The starting design, a 68-residue minibinder, lay with its third β-strand paired along a strand of the target, an acetyltransferase from Bacillaceae, and the face of its sheet against a target helix. All structures and changes in binding described here were computed, and none was checked by experiment.

Target sequence: MTKVIATDILSWKYDPPYDLYNNDFTDGAISELMNEGYIAVEDESGALIGFYCSGHSAQVPAGRGAGAYTEPAIDVGVGMHPELTGKGNGSLFLSFVLNELKTLSSDSIFRLTVAKFNKRAMKLYENLGFKKTYEFKSDTNEFIIMLKW

Starting design: SYALRIYDLSGRLLREHRVPRRYESGYVRLFPVSADVLVSVDFDGDEATVSVYGENVTVTAELEELPN

A model of the two together, with the target as the first chain:
């Protein structure tokens, strides 16, 4: 992940209600994308289509204080380019991400943290075998933990 | 750069792509083959690896490093 790619990702703008995922241009946000295990994903032409991460960087901070992450699992974070969302691309993309992360540990339970308003993502995750387990709140949003065995 | 070659299961060449070399880690390039089969090239510093994903994999893939 280079600074140029990290800057591009941080410039992505989602339509409401998904603008929760819009980023601030901060030195911390750039450093996180470059240094915290984020993987840039390109299409066959080299155009940036998305990214993924795992572990600590995939957790929502309010959930750590709420005990949402105490059970062993691989936390998965994914993002697709705004122009590719809502068009059926998500299933193949997420399946690819899970297969990549499975090579790190074949017995892994996968965990996703999803904003409660994001019905599209939750339906996608359910279709891939994730199940809702419980939820927690931050100051501004509600989140659902979803697990796949 | 690399040559990515994708074959059917009988060994017939289906596609060939020239893939630029990357020296940074944390990049993956995706090559859709069909609605449910995907080839990826993962870059990790000086190394690149190829993988094939899908429920019913109908292809093989290889990656050859080309002279500069």
């Amino acid at each position: 992940m280079t600074k140029v790619i990290a800057t591009d990702i941080l410039s992505w703008k989602y339509d409401p209600p998904y603008d929760l995922y819009n980023n601030d241009f901060t030195d911390g946000a750039i450093s996180e994308l470059m240094n915290e295990g984020y993987i840039a994903v390109e299409d066959e032409s080299g155009a940036l289509i998305g990214f993924y991460c795992s572990g600590h960087s995939a957790q929502v901070p309010a959930g750590r204080g709420a005990g949402a992450y105490t059970e062993p699992a691989i936390d998965v974070g994914v993002g697709m380019h705004p122009e590719l969302t809502g068009k059926g691309n998500g299933s193949l993309f997420l399946s690819f991400v899970l297969n990549e992360l499975k090579t790190l540990s074949s017995d892994s339970i996968f965990r996703l943290t999803v904003a409660k308003f994001n019905k599209r993502a939750m339906k996608l995750y359910e279709n891939l075998g994730f199940k809702k387990t419980y939820e927690f709140k931050s100051d501004t949003n509600e989140f659902i933990i979803m697990l796949k065995w | 750069s690399y040559a990515l070659r994708i074959y059917d299961l009988s060994g017939r060449l289906l596609r060939e792509h020239r893939v630029p070399r990357r020296y940074e880690s944390g990049y993956v390039r995706l090559f859709p083959v069909s609605a449910d089969v995907l080839v990826s090239v993962d870059f990790d510093g000086d190394e690149a690896t190829v993988s094939v994903y899908g429920e019913n994999v109908t292809v093989t893939a290889e990656l050859e490093e080309l002279p500069n």

Binder Gly26, Val28 and Leu30 made backbone hydrogen bonds along the target's Ala40 to Glu44, and binder Arg22 and Arg29 formed salt bridges with target Glu42. The binder's sheet covered the helix around target Phe96, while the loop before its third strand met the target's N-terminus. Each round altered the template, meaning the best binder so far.

The first round tried Tyr27→Asn in the pairing strand, where the tyrosine had touched target Met1, Thr2, Ile5 and Ala40 and hydrogen-bonded to Thr2. With asparagine in place, the binder was predicted to roughly match the template, which was kept. Asn27 only grazed the target, suggesting that the ring's many contacts were worth little overall.

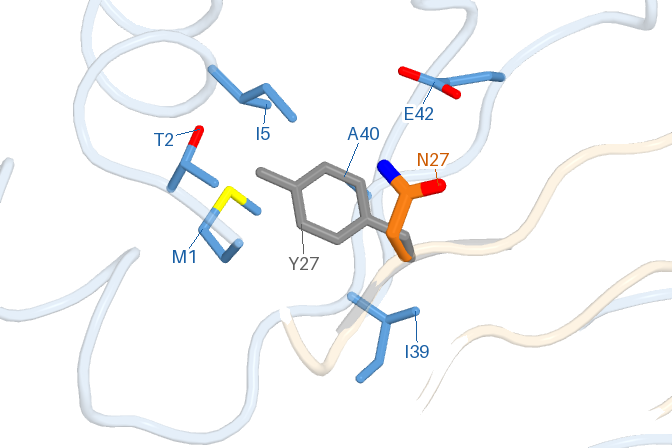
Tyr27→Asn near target Met1, Thr2, Ile5 and Ala40, with the old side chain gray, the new one orange and target residues blue. These views use one predicted model apiece and draw its polar contacts as dashes; a bond that most other predictions lack is treated as absent in the text.

Round 2 combined Leu14→Val, away from the interface, with Leu30→Phe and Tyr53→Phe. Leu30 had rested on target Val41 and Phe96, and Tyr53, in the fifth strand, had lain on the helix and hydrogen-bonded to target Glu100. Afterward, the modelled binder held on about as tightly as the template and was not adopted. Phe30 reached target Ile49 and Phe93 while Phe53 lost the hydrogen bond, so gain and loss may have cancelled.

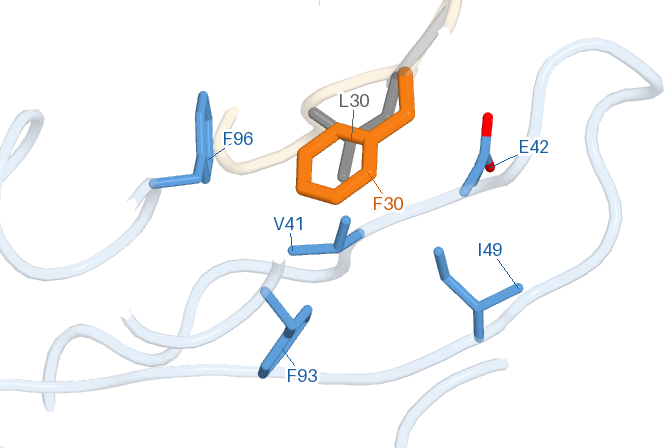
Leu30→Phe among target Val41, Ile49, Phe93 and Phe96.

Round 3 revisited those two interface sites with Leu30→Met and Tyr53→Glu, adding Phe31→Leu where the ring had leaned on target Glu44. The set was predicted to hurt binding. Leu31 kept that contact, but Met30 lost the backbone bond to Glu44, and Glu53 put a negative charge beside target Glu100. Either could have contributed.

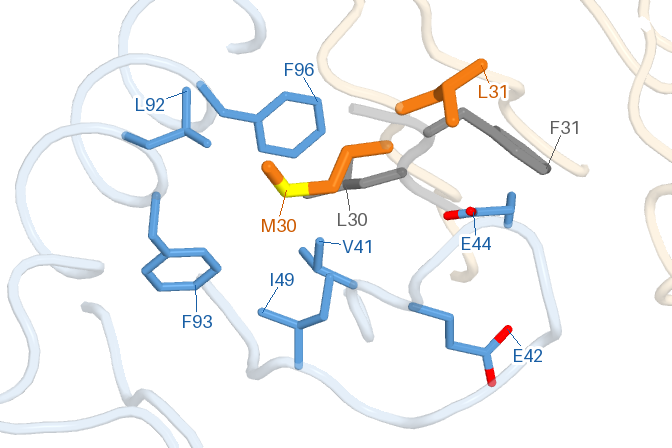
Leu30→Met and Phe31→Leu near target Val41, Glu44 and Phe96.

Round 4 made Val28→Met, Leu38→Phe and Tyr53→Phe, at sites that all touched target Phe96. In the modelled complex, this variant bound less favorably than the template. Met28 stretched to target Ile39, Tyr52 and Glu100, while Phe38 lost Phe96. Larger side chains may have fitted poorly between sheet and helix.

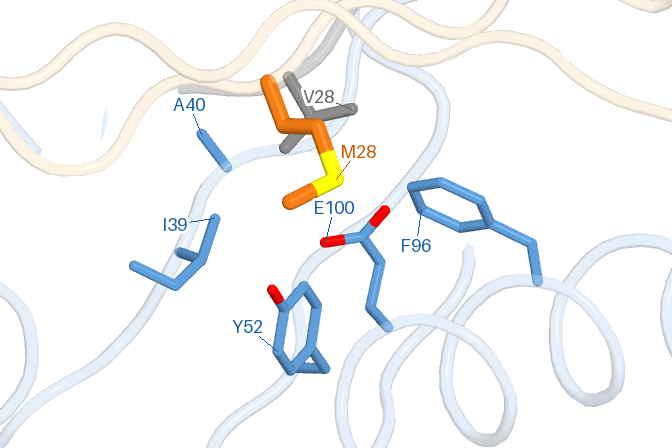
Val28→Met beside target Ile39, Tyr52, Phe96 and Glu100.

Round 5 brought together Arg22→Asn, Tyr27→Met and Val28→Phe, replacing a salt bridge to target Glu42, the ring by the target's N-terminus and a small contact with Phe96. These substitutions were expected to leave the binder far less able to bind. No reliable binding arrangement emerged, so the lost charge and crowding at position 28 were only possible causes.

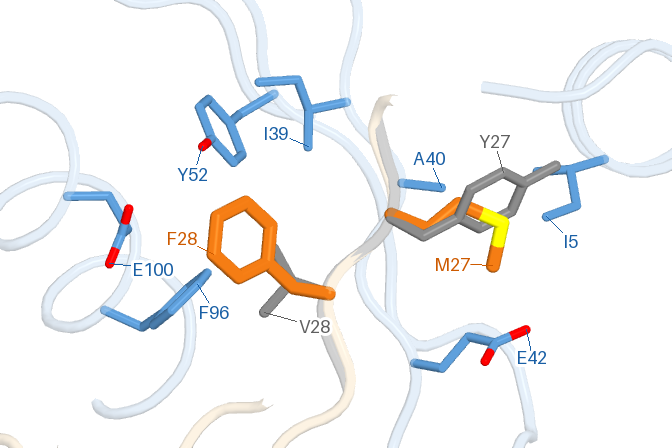
Val28→Phe and Tyr27→Met near target Ile5, Ala40 and Phe96.

Round 6 tested Asp42→Arg alone, in the fourth strand, where the aspartate had sat close to the like charge of target Glu100. With arginine there, the binder was predicted to outbind the template, and it became the new template. Arg42 formed a salt bridge with Glu100, most likely helping by turning repulsion into attraction.

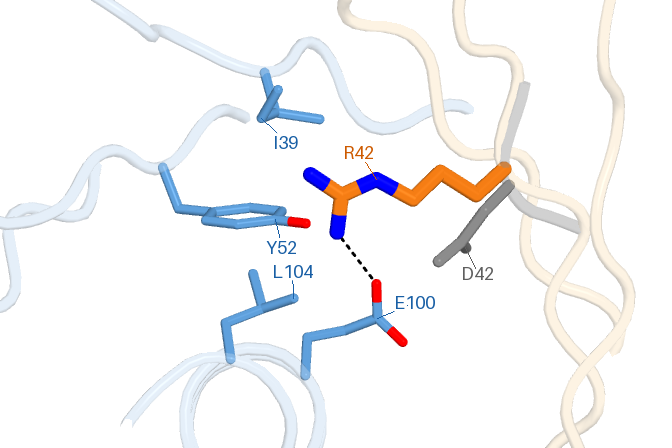
Asp42→Arg near target Ile39, Tyr52, Glu100 and Leu104.

Round 7 changed the pairing strand with Tyr27→Trp, Arg29→Pro and Leu30→Ala. The old residues had touched the target's N-terminus, Glu42 to Glu44, and Val41 and Phe96, respectively. The predicted hold became far looser than the template's, and the binder could not be placed reliably. Proline removes the charge and suits β-strands poorly, making it a plausible cause, though it was not tested alone.

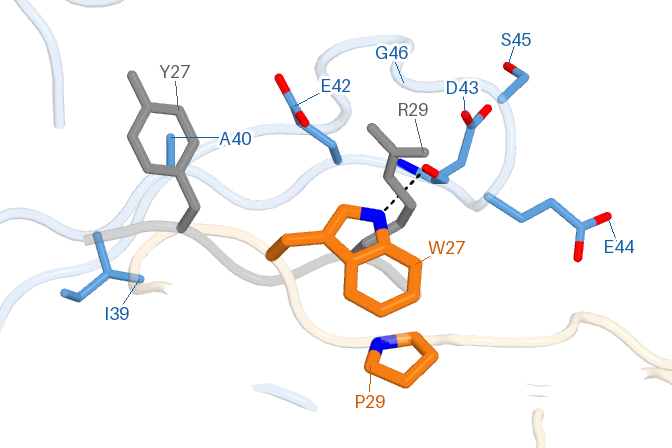
Tyr27→Trp and Arg29→Pro along target Ile39 to Gly46.

Round 8 applied Arg22→Leu, Phe31→Arg and Tyr53→Leu to residues that had engaged target Glu42, Glu44 and Glu100, respectively. The combination was computed to hurt binding badly. The complex was too uncertain to interpret, although leucines could supply neither the former salt bridge nor the hydrogen bond.

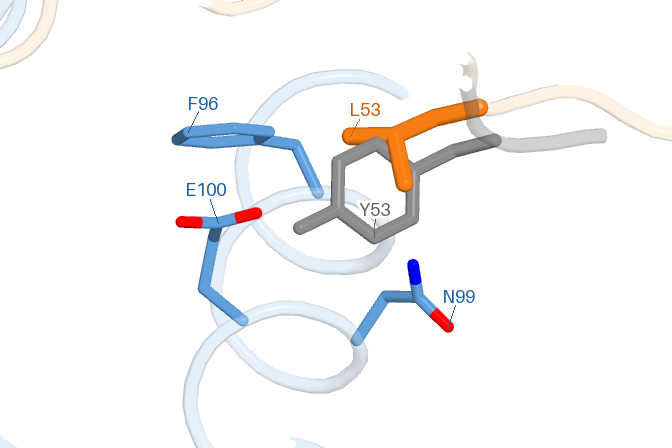
Tyr53→Leu beside target Phe96, Asn99 and Glu100.

Round 9 joined His17→Asn, Glu24→Asp and Tyr27→Ser. His17 had only brushed target Glu44, and Glu24, in the loop, had brushed Thr2, next to the bulky Tyr27. In the model, the variant bound more favorably than the template, and all three substitutions were carried forward. Asn17 made no lasting contact, but binder Asp24, Ser25, Gly26 and Ser27 all gained hydrogen bonds to the backbone of target Met1, and Ser25 also to that of Met34. Shorter side chains probably let the loop close around the N-terminus.

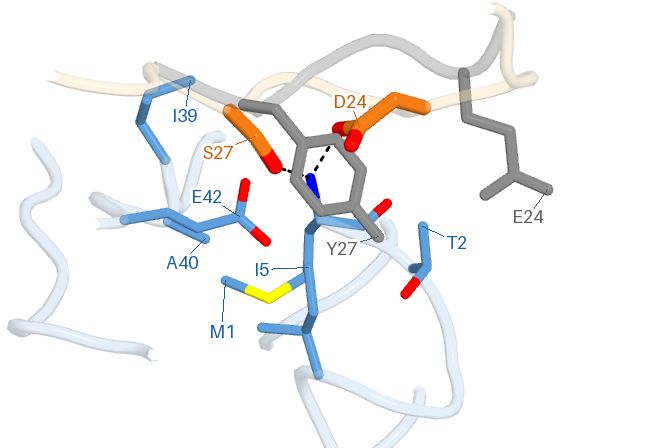
Tyr27→Ser and Glu24→Asp around target Met1, Thr2 and Ala40.

Round 10 made Asp24→Ser, replacing the residue that packed against target Met1 and Thr2 and bonded to the Met1 backbone. This was expected to leave the binder much less able to bind. Ser24 hardly reached Thr2, and binder Ser25 and Ser27 lost hydrogen bonds too. The aspartate seemed to anchor the loop, perhaps helped by attraction to the target's positive amino terminus.

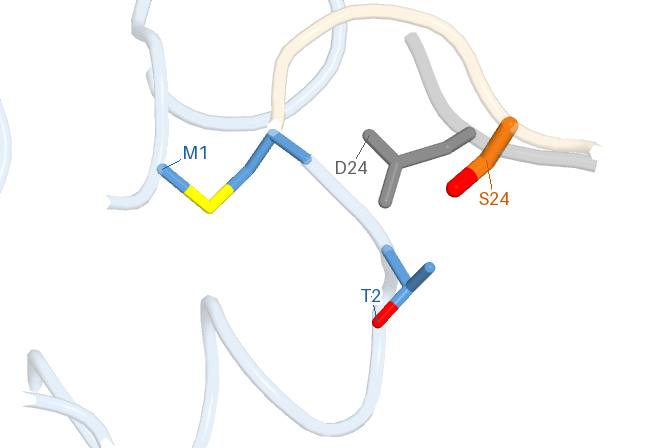
Asp24→Ser beside target Met1 and Thr2.

Round 11 combined Ala3→Val, Leu30→Gln, Ser40→Ile and Tyr53→Gln. In the template, Ala3 and Ser40 had no steady contact, Leu30 lay on target Val41 and Phe96, and Tyr53 bonded to target Glu100. With all four in place, the binder was predicted to outbind the template and took its place. Val3 stayed clear of the target, the glutamines preserved their predecessors' contacts, and Ile40 packed against Phe96. That added hydrophobic cover may have helped, but no substitution could be credited alone.

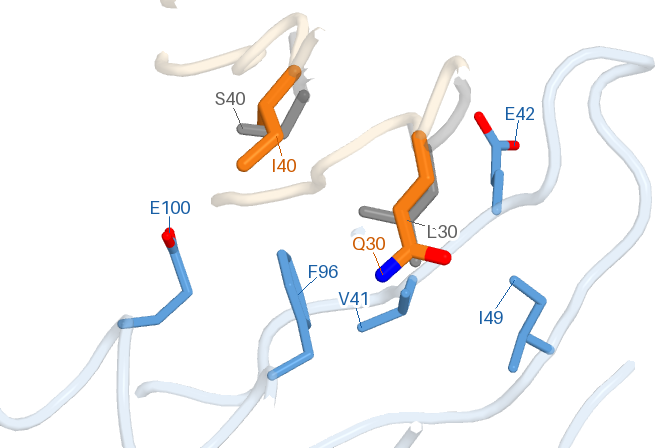
Leu30→Gln and Ser40→Ile near target Val41, Phe96 and Glu100.

Round 12 tried Arg22→Ile, Ser27→Asp and Gln30→Leu. Arg22 had touched target Thr2 and bridged to Glu42, Ser27 had bonded to target Met1, and Gln30 had lain on target Val41 and Phe96. The modelled binder then held on far more loosely than the template. Leu30 kept its contacts and Asp27 still bonded to Met1, but the salt bridge disappeared, as did the bonds from binder Ser25 and Gly26 to Met1. The damage therefore seemed to lie around the loop.

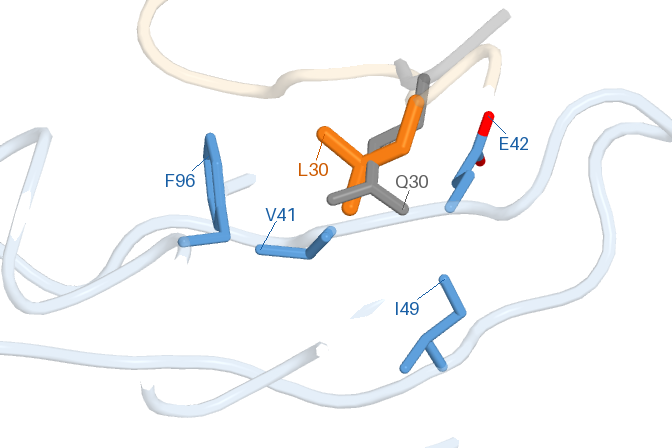
Gln30→Leu among target Val41, Glu42, Ile49 and Phe96.

Round 13 made Ser27→Tyr and Gln30→Ile at those same strand sites, plus Val52→Ile, which lay off the interface. The set was predicted to hurt binding severely. Ile30 added target Ile49, but neither Tyr27 nor binder Asp24 bonded to target Met1 any longer. The ring, tolerated in the starting design, may have obstructed the remodelled loop.

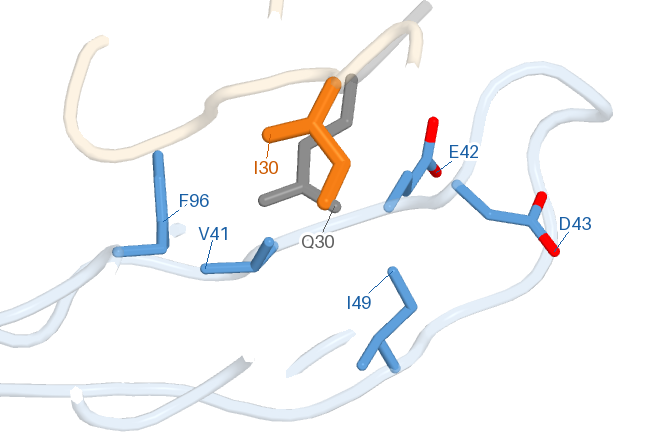
Gln30→Ile beside target Val41, Ile49 and Phe96.

Round 14 introduced Arg15→Pro, Asp24→Leu and Gln30→Glu. Arg15, in the second strand, had formed a salt bridge with target Glu44, Asp24 had held target Met1, and Gln30 had paired with target Glu42 and Glu44. The variant was computed to bind far less favorably than the template, with no dependable placement. Proline in a strand, loss of the loop anchor and extra negative charge beside acidic residues were all plausible causes.

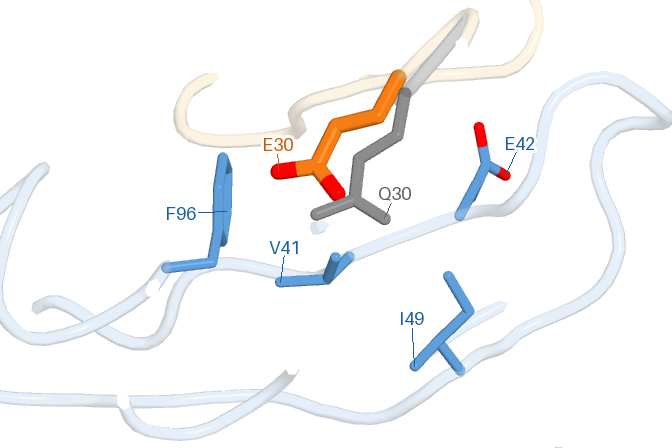
Gln30→Glu, overlaid on the template's pose, near target Val41, Glu42 and Phe96.

Round 15 isolated Arg22→His, at the loop residue touching target Thr2 and Glu42. It was expected to leave the binder less able to bind. His22 scarcely met Thr2 and made no salt bridge, probably because histidine is shorter and mostly uncharged.

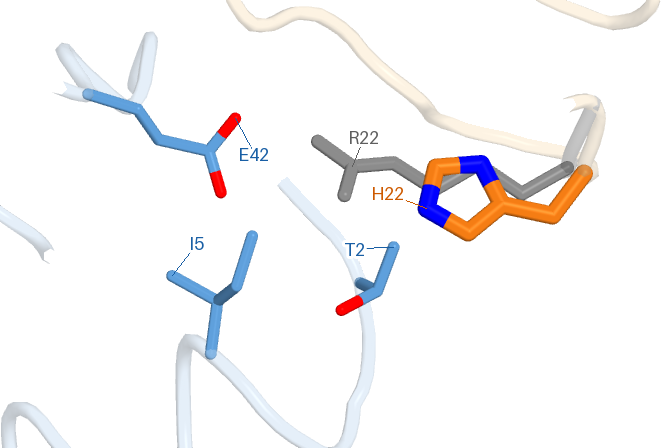
Arg22→His near target Thr2, Ile5 and Glu42.

Round 16 combined Arg22→Leu and Arg42→Asn, at the salt bridges to target Glu42 and Glu100, with Gln30→Lys over target Val41 and Phe96. With these in place, the binder was predicted to fall far short of the template. No trustworthy complex emerged, but removing both bridges and putting a charge on a hydrophobic patch could each have been costly.

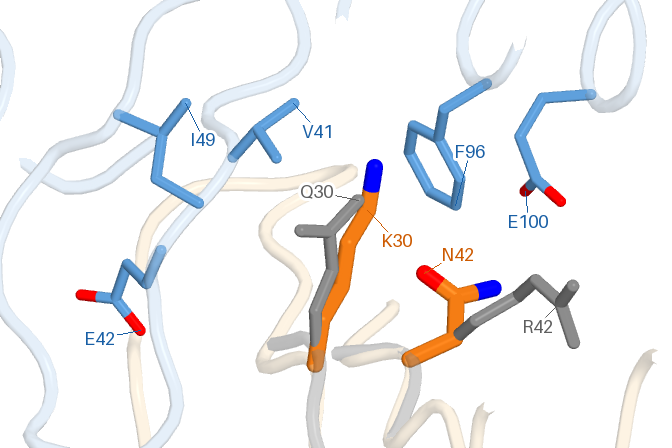
Gln30→Lys and Arg42→Asn, overlaid on the template's pose, near target Val41, Phe96 and Glu100.

Round 17 tested Ile40→Leu, where the isoleucine had rested on target Phe96. The modelled hold was about as tight as that of the template, which stayed. Leu40 touched the same ring, suggesting that the exact branching mattered little.

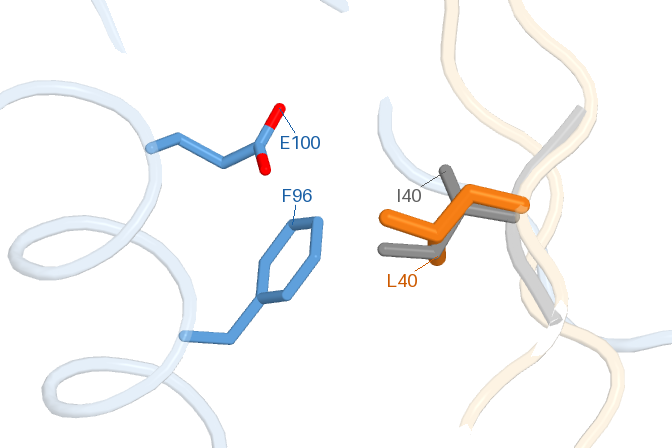
Ile40→Leu beside target Phe96 and Glu100.

Round 18 made Phe31→Met, replacing the ring against target Glu44. The substitution was predicted to hurt binding greatly. Met31 still touched Glu44, and only binder Arg22's contact with target Thr2 was lost, so the contacts did not explain so large a drop.

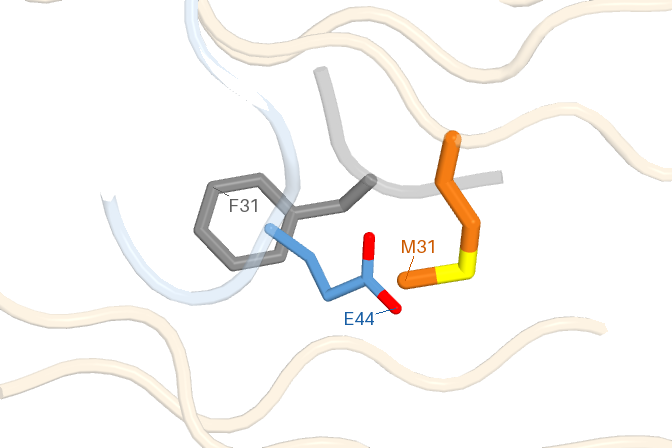
Phe31→Met beside target Glu44.

Round 19 tried Asp24→Gln at the loop's contact with target Met1 and Thr2. In the modelled complex, the variant bound far less favorably than the template. Gln24 touched only Thr2, and binder Ser25 lost hydrogen bonds to target Met1 and Met34. As with serine, a neutral side chain of different length apparently could not anchor the loop.

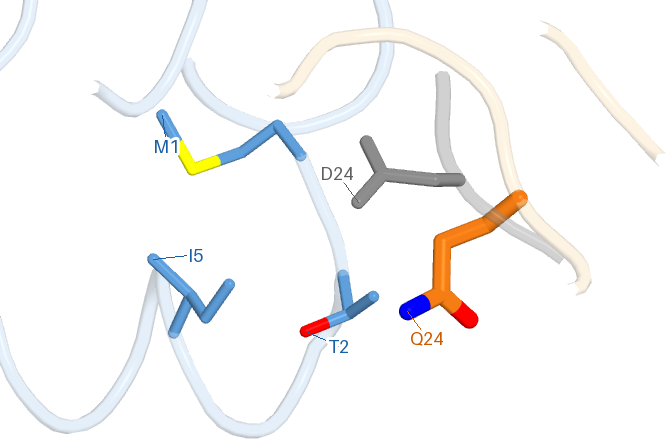
Asp24→Gln near target Met1, Thr2 and Ile5.

The best design overall came from round 11 and was predicted to bind far better than the start, with a confidently modelled interface. It carried Ala3→Val, His17→Asn, Glu24→Asp, Tyr27→Ser, Leu30→Gln, Ser40→Ile, Asp42→Arg and Tyr53→Gln.

Final design: SYVLRIYDLSGRLLRENRVPRRYDSGSVRQFPVSADVLVIVRFDGDEATVSVQGENVTVTAELEELPN

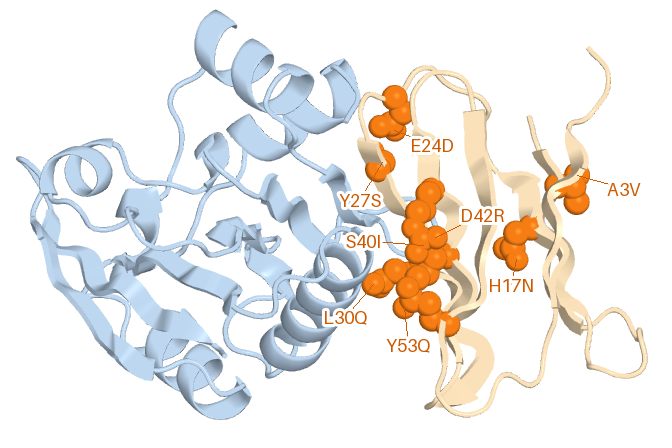
The final complex, with the target pale blue, the binder pale orange and side chains that differ from the start as orange spheres.

Overall, the predictions favored an unbroken binder strand at positions 26 to 30, paired with target Ala40 to Glu44, and positive charge facing the target's glutamates. Binder Arg22 and Arg29 met Glu42, Arg15 met Glu44 and Arg42 met Glu100, with single substitutions supporting the arginines at 22 and 42. At the target's N-terminus, they favored aspartate at binder position 24, accompanied by small serines at 25 and 27. Over target Phe96, they favored moderate hydrophobic side chains on the binder: Val28, Leu38 and isoleucine or leucine at 40. Binder position 30 accepted glutamine, leucine or phenylalanine, 31 preferred phenylalanine, and a neutral hydrogen-bonding residue suited 53.

The predictions argued against acidic residues near target Glu100 and against replacing binder Arg22, Asp24 or Phe31. Strand prolines, bulk at binder position 28, charge at 30 and a ring at 27 alongside Asp24 also looked unfavorable, though these appeared only in combination with other substitutions.